Interviewer: What surface of the target does this antibody Fv cover?

Designer: The target is a GrpB family protein, and the patch spans its N-terminus, several loops, a few strands and neighbouring helices, mixing charged and aromatic side chains. Every structure and outcome here is computed, and none is measured.

Interviewer: These are the sequences, numbered sequentially along each chain rather than by an antibody scheme.

Target: MRPIRLVDYDPAWPALFQSRSAAIATLLGHPADIHHIGSTSVPGLCAKPKLDIDAVLSSNEARINATEHLKKDGYVFHGDPYGADRWAFTKDEAPYGTRLYLCLSDNPAHRDRVLFRDYLCAHPEMAENYATLKRRLAEEANGDWDHYTGGKSDFVADILRRAFAALT

Starting design: VH: EVQLVQSGAEVKKPGESLKISCKGSGYKFTLYHIGWVRQMPGKGLEWMGIINLYYSLIRYSPSFQGQVTISADKSITTAYLQWSSLKASDTAMYYCARVNYGLSSGAADLWGQGTLVTVSS VL: DIVMTQTPLSSPVTLGQPASISCRSSQSLKIWDRIDALSWLQQRPGQPPRLLIYEASYRYSGVPDRFSGSGAGTDFTLKISRVEAEDVGVYYCMQGAPLPHTFGGGTKVEIK

Modelled complex:
Amino acid sequence: MRPIRLVDYDPAWPALFQSRSAAIATLLGHPADIHHIGSTSVPGLCAKPKLDIDAVLSSNEARINATEHLKKDGYVFHGDPYGADRWAFTKDEAPYGTRLYLCLSDNPAHRDRVLFRDYLCAHPEMAENYATLKRRLAEEANGDWDHYTGGKSDFVADILRRAFAALT
Amino acid sequence: EVQLVQSGAEVKKPGESLKISCKGSGYKFTLYHIGWVRQMPGKGLEWMGIINLYYSLIRYSPSFQGQVTISADKSITTAYLQWSSLKASDTAMYYCARVNYGLSSGAADLWGQGTLVTVSS
Amino acid sequence: DIVMTQTPLSSPVTLGQPASISCRSSQSLKIWDRIDALSWLQQRPGQPPRLLIYEASYRYSGVPDRFSGSGAGTDFTLKISRVEAEDVGVYYCMQGAPLPHTFGGGTKVEIK
Repeated sequence: MRPIRLVDYDPAWPALFQSRSAAIATLLGHPADIHHIGSTSVPGLCAKPKLDIDAVLSSNEARINATEHLKKDGYVFHGDPYGADRWAFTKDEAPYGTRLYLCLSDNPAHRDRVLFRDYLCAHPEMAENYATLKRRLAEEANGDWDHYTGGKSDFVADILRRAFAALT
Repeated sequence: EVQLVQSGAEVKKPGESLKISCKGSGYKFTLYHIGWVRQMPGKGLEWMGIINLYYSLIRYSPSFQGQVTISADKSITTAYLQWSSLKASDTAMYYCARVNYGLSSGAADLWGQGTLVTVSS
Repeated sequence: DIVMTQTPLSSPVTLGQPASISCRSSQSLKIWDRIDALSWLQQRPGQPPRLLIYEASYRYSGVPDRFSGSGAGTDFTLKISRVEAEDVGVYYCMQGAPLPHTFGGGTKVEIK
């Protein structure tokens, strides 16, 4: 089992996102809505030391073209590895690498990531619960894939259920 | 117990339809993908397609696009592979496999026992 | 599609001797933080495949330590340090990076 490394929240992450968002916006060559997502987007939450970013493009043609621009700027393209119509890229950068996803409007996986982020930002106690869970699972990951996956997914599902309920 | 259990062997004639099943149990079904793999008699493994169970998104390998239909019923934790019109060349063993992207980077970490489909003219 | 090429096609070995199987991909299998999305499967006669190695080098739960994986990028190797009678079967590499996933052609390991 490969070890999971978590770092404490870094208050520099929001500024780093803004800087990287601006660079990505220029590089894509098309208008995009760029979102800070994942644990680094939630104040106080421990995270893997990578910035997670979603960029929402208006058409598949724009996405395909932007893919080529990103590859020329040192992004490694990983296709759509989860079959969720979110096309994944990574770039090694200091001090934290970038994980960038391109998607189209109304992508349900993107919506879930935004709802999850927004709910945790609004509910610091739940963000702390998630931090505790991730640290425990990182220590317990050895040999119990079903327990690790099941425990994390139950939390994520509960947060999404609460977030959807708040919208109605 | 964590397992994938497939429907039983089938003997069919060309032109008939068929739907075979793969039931997952002992784990959270929608957290994984289910892939279908063909093994023709005496041949290797061929990836047919995969379903993202959380979002119900399906991707087929090019040679199987339009040849089969992959689907699932999440309420009974079951994935399906179906043909509208079988050919003799569809005679093969068919496996379902669970794919884990988060923990094993797309490895097929759990396999069904296989469903032998025989199509004879 | 990524083409996976295995060599040899057949590997007859003397019981207790090592075996080595090569797998090459037509493109790099590196994803995320330097993870190689390469797995090795074993199919014993009359049985479904089973996972041996994931991410190029990690043994799956319950796999004996005589099995080891190595390599990165496009070149990967499965080794069996001392072949046992139960190791007879066909071994496949599989890439899990881009869809569609693809298998190598298989390597038959048999006892001389």

Judge the mutant with heavy Y55F and heavy Y101N: does predicted binding drop?

Designer: Yes, it drops. Heavy Tyr55 in CDR-H2 loses its hydroxyl, and heavy Tyr101 in CDR-H3 loses its ring. Neither this mutant nor the start can be placed reliably on the target, so contacts cannot explain the difference. The start remains the running best.

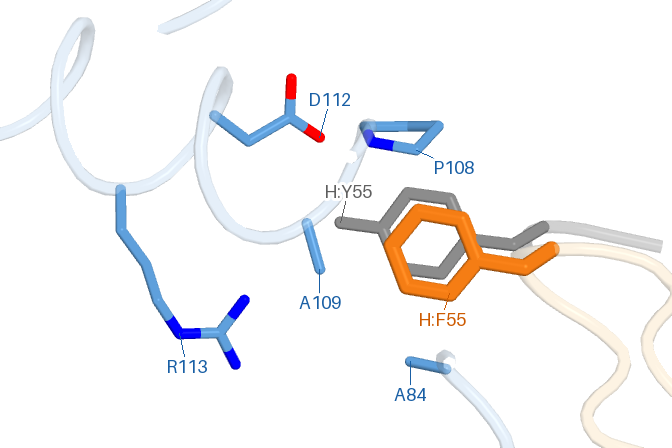
Heavy Y55F near target Pro108, Ala109 and Asp112, with the old side chain gray, the new one orange and target residues blue. In every panel, a dashed line is a polar contact in that particular model; a bond that most other predictions lack is treated as absent in the text.

Interviewer: Is the mutant with heavy K28H and heavy R98V a weaker or stronger partner?

Designer: Weaker, the prediction says. It gives up positive charges in CDR-H1 and CDR-H3, but with no dependable pose before or after, I cannot say which loss matters. Neither substitution is kept.

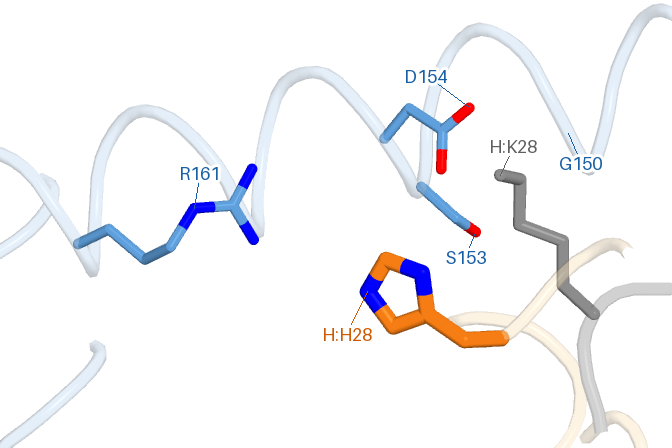
Heavy K28H near target Gly150, Ser153 and Asp154.

Interviewer: Does heavy L31D favour binding or disfavour it?

Designer: It favours predicted binding by a large margin, and this becomes the running best. The Fv now has a credible pose, yet heavy Asp31 in CDR-H1 makes no consistent target contact. Aspartate may suit an exposed loop better than greasy leucine, but the contacts do not explain the gain.

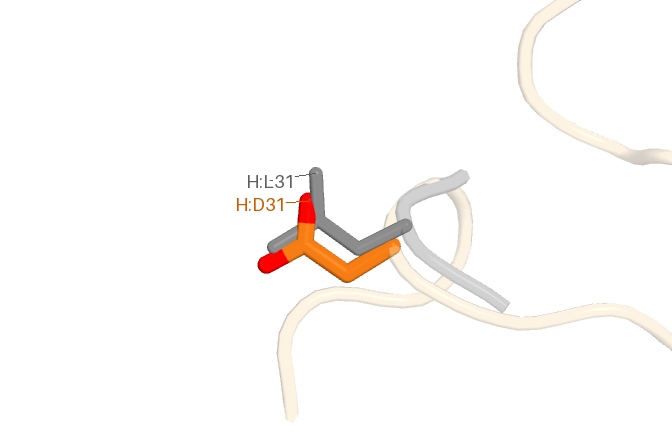
Heavy L31D, with the old binder laid onto the new pose and no target residue close enough to draw.

Interviewer: In short, what is the expected effect of heavy Y55T?

Designer: It is expected to diminish binding sharply, and is dropped. In the running best, heavy Tyr55 lies against target Pro108, Ala109 and Asp112 and hydrogen bonds to that aspartate. With threonine, the pose becomes uncertain. Its short side chain probably cannot cover this helix or carry a hydroxyl far enough.

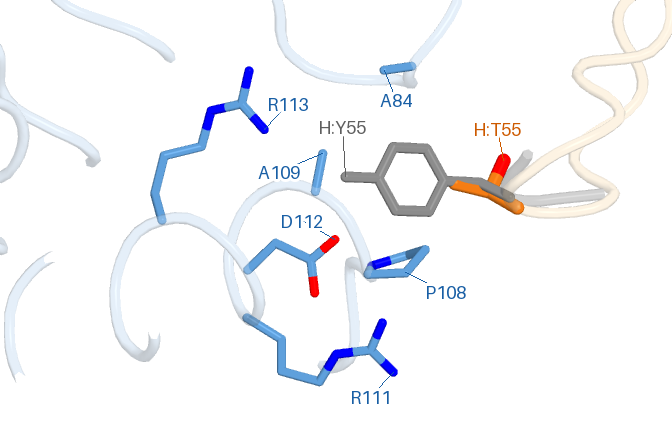
Heavy Y55T, laid onto the earlier design's pose, near target Pro108, Ala109 and Asp112.

Interviewer: Is the mutant with heavy H33Y and heavy L57Y worse at binding than the running best?

Designer: Yes, far worse as modelled, so both are discarded. Heavy His33 rests on target Gly83 and heavy Leu57 on target Ala84, whereas the mutant has no reliable placement. Two tyrosines may crowd that loop, though either alone could be responsible.

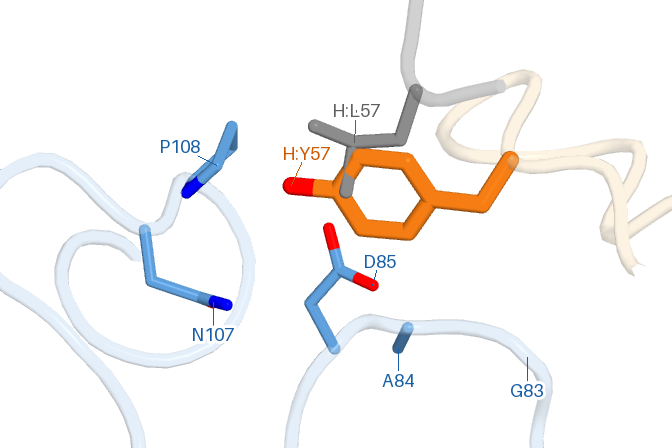
Heavy L57Y near target Gly83, Ala84 and Asp85.

Interviewer: Judge heavy L103Y with light Y58V: does predicted binding drop?

Designer: No, it holds steady. Heavy Leu103 in CDR-H3 only grazes target Tyr82 and Trp145, while tyrosine settles against that tryptophan. In CDR-L2, valine loses the contact light Tyr58 makes with target Met1. Gain and loss may cancel, and the running best stands.

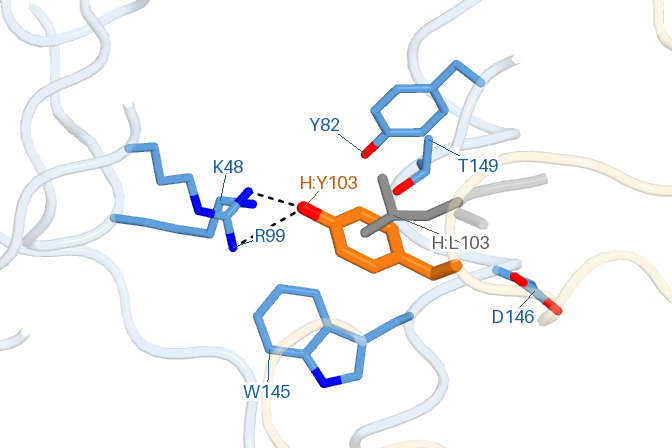
Heavy L103Y near target Tyr82 and Trp145.

Interviewer: Does heavy H33Q make a weaker or stronger partner?

Designer: Apparently neither, by the prediction. The histidine touches target Gly83, the glutamine touches target Tyr82 instead, and heavy Asn52 loses its hydrogen bond to the Gly83 backbone. A polar side chain of similar size seems tolerable, but histidine stays.

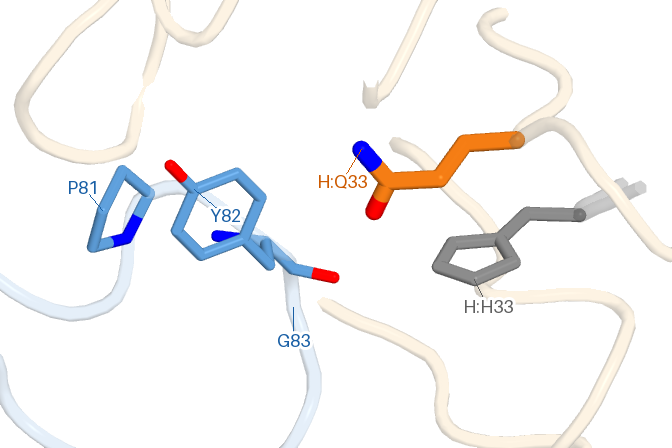
Heavy H33Q near target Pro81, Tyr82 and Gly83.

Interviewer: Do heavy R59D and heavy L103V together favour binding or disfavour it?

Designer: They strongly disfavour predicted binding and are left behind. Heavy Arg59 in CDR-H2 forms salt bridges with target Asp80 and Asp85, while heavy Leu103 makes only glancing contacts. The mutant has no trustworthy pose. Placing an acid opposite two acids is the likelier cause, though the pairing prevents a firm assignment.

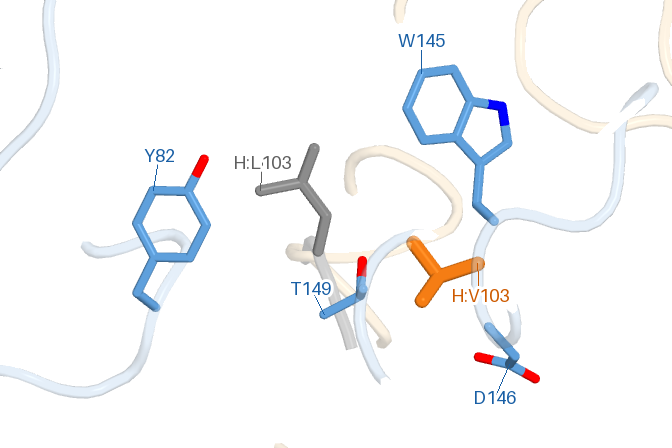
Heavy L103V near target Tyr82 and Trp145.

Interviewer: Briefly, what should heavy G102E do to binding?

Designer: It is expected to enhance binding, and joins the running best. Glycine in CDR-H3 merely brushes target Tyr82, whereas glutamate lies along target Trp145 and forms a salt bridge with target Lys152. Heavy Asp31 and Tyr32 also gain contact with target Thr149, and light Glu55 with target Arg2. The new charge pair plausibly helps seat the Fv.

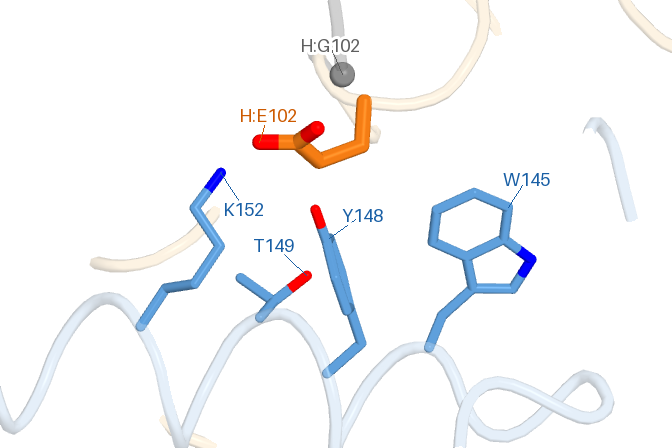
Heavy G102E, with the old binder laid onto the new pose, near target Trp145 and Lys152.

Interviewer: Is heavy D31S with heavy Y32M worse than the running best?

Designer: Yes, predicted binding is much worse. Heavy Asp31 now hydrogen bonds to target Ser153, and heavy Tyr32 to target Asp146. Both bonds disappear: serine scarcely reaches the helix, and methionine keeps only the contact with target Thr149. New contacts elsewhere, including a salt bridge from heavy Glu102 to target Lys48, apparently cannot compensate. Neither substitution is kept.

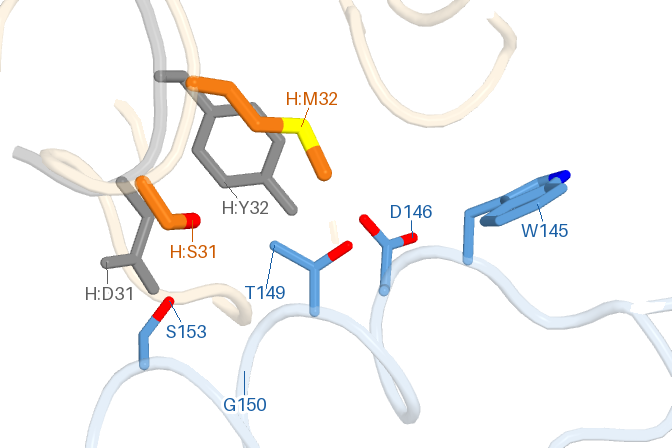
Heavy D31S and Y32M near target Asp146, Thr149 and Ser153.

Interviewer: Judge heavy Y55D with light W32Y: does binding drop?

Designer: Yes, it is predicted to drop steeply, so the running best is unchanged. Heavy Tyr55 loses the ring that covers the helix at target Pro108. Light Trp32 in CDR-L1, which touches target His78, Pro81, Tyr82, Thr90 and Arg99, shrinks too, and no convincing pose remains. Given heavy Y55T, I suspect the aspartate, which could also repel target Asp112.

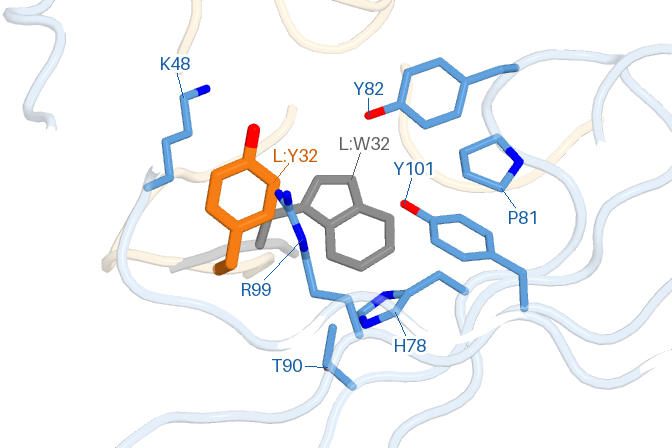
Light W32Y, laid onto the earlier design's pose, near target His78, Pro81, Tyr82 and Arg99.

Interviewer: Do light I31N and light R34D make a weaker or stronger partner?

Designer: Stronger, it appears from the prediction, and both carry forward. Light Arg34 hardly touches target Asp92; aspartate forms a salt bridge with target Lys50, despite the like charge of Asp92 nearby. Light Asn31 touches target His78 less than isoleucine does. Elsewhere, heavy Leu103 gains target Tyr148 and heavy Ser104 gains target Trp145, while heavy Glu102 slips off that tryptophan, among other shifts. The salt bridge may help, but neither substitution is isolated.

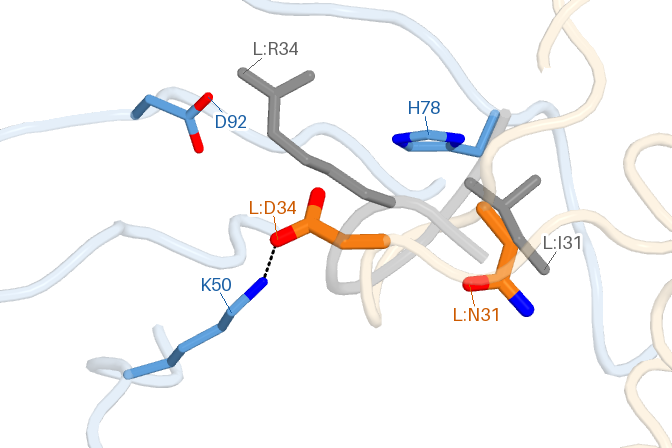
Light I31N and R34D near target Lys50, His78 and Asp92.

Interviewer: Does heavy S105W with light E55Y favour binding or disfavour it?

Designer: It disfavours modelled binding and is set aside. Heavy Ser105 has no lasting contact, and tryptophan there reaches target Tyr82. Light Tyr55 still touches target Arg2 but lacks the glutamate's salt bridge, and heavy Arg59 loses its packing against target Asp80. Those losses may outweigh the added aromatic contact.

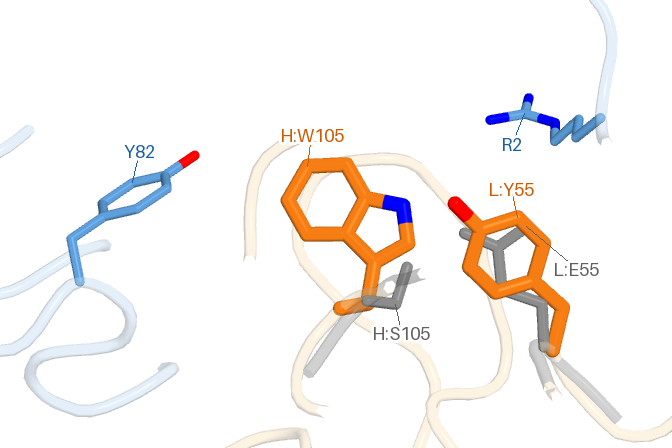
Light E55Y and heavy S105W near target Arg2 and Tyr82.

Interviewer: What is expected from heavy N52F with light P98W?

Designer: No real change in binding is expected, so neither is adopted. Heavy Asn52 trades its hydrogen bond to the target Tyr82 backbone for ring contacts with Tyr82 and Gly83. In CDR-L3, proline skims target His78, while tryptophan spans Phe77 to Gly79. However, heavy His33 also loses its bond to the Tyr82 backbone, so the extra packing perhaps only offsets lost polar contacts.

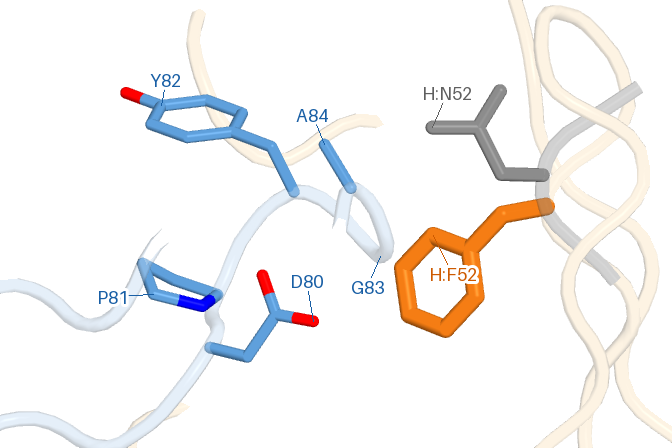
Heavy N52F near target Pro81, Tyr82 and Gly83.

Interviewer: Is the mutant with heavy L57T and light W32V worse at binding than the running best?

Designer: No, it is predicted to be better, and both are kept. Heavy Leu57 leans on target Ala84, whereas threonine hydrogen bonds to the target Gly83 backbone. Light Val32 gives up the tryptophan's contacts with target Pro81, Tyr82 and Arg99, keeps His78, adds Thr90 and hydrogen bonds through its own backbone to target Lys50. Light Leu99 now covers target Pro81. Smaller side chains may let the loops settle closer, though the credit cannot be divided.

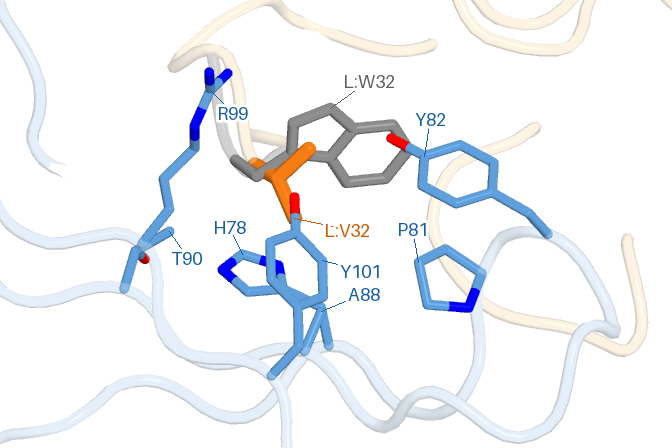
Light W32V near target His78, Pro81, Tyr82 and Thr90.

Interviewer: Which design ranks best overall?

Designer: The one carrying heavy L31D, L57T and G102E with light I31N, W32V and R34D. It is predicted to bind far better than the start, with a confidently modelled interface.

Final design: VH: EVQLVQSGAEVKKPGESLKISCKGSGYKFTDYHIGWVRQMPGKGLEWMGIINLYYSTIRYSPSFQGQVTISADKSITTAYLQWSSLKASDTAMYYCARVNYELSSGAADLWGQGTLVTVSS VL: DIVMTQTPLSSPVTLGQPASISCRSSQSLKNVDDIDALSWLQQRPGQPPRLLIYEASYRYSGVPDRFSGSGAGTDFTLKISRVEAEDVGVYYCMQGAPLPHTFGGGTKVEIK

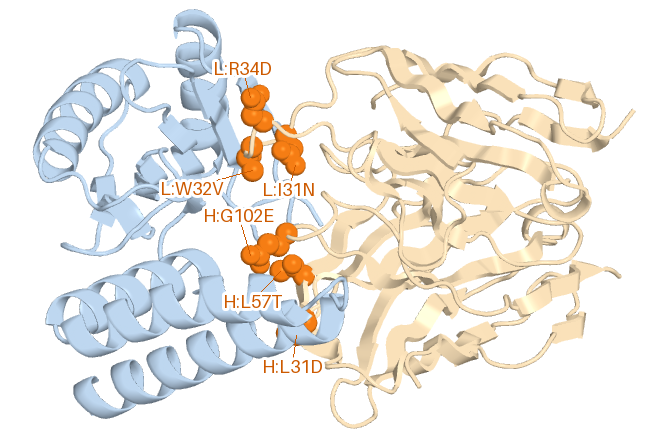
The whole final complex, with the target pale blue, the binder pale orange and side chains that differ from the start as orange spheres.

Interviewer: What does this target want from a binder?

Designer: The predictions favour matched charges. Heavy Glu102 meets target Lys152, light Glu55 meets target Arg2, and light Asp33 meets target Lys48 and Arg99. Conversely, heavy Arg59 faces target Asp80 and Asp85, while heavy Arg98 and Lys28 face target Asp146 and Asp154 respectively.

They also favour tyrosine at heavy 55 against target Pro108 to Asp112, and hydrogen bonds from heavy Asp31 and Tyr32 to target Ser153 and Asp146. Modest polar side chains at heavy 33, 52 and 57 suit the backbone of target Tyr82 and Gly83, while heavy Leu103 and light Tyr54 and Tyr60 cover target Trp145. Single substitutions support heavy Asp31, Tyr55 and Glu102 most directly.

The predictions argue against shortening heavy Tyr55 and, less certainly because those substitutions come in pairs, against reversing heavy Arg59, removing the CDR-H1 hydrogen bonds or trading polar contacts for aromatic bulk.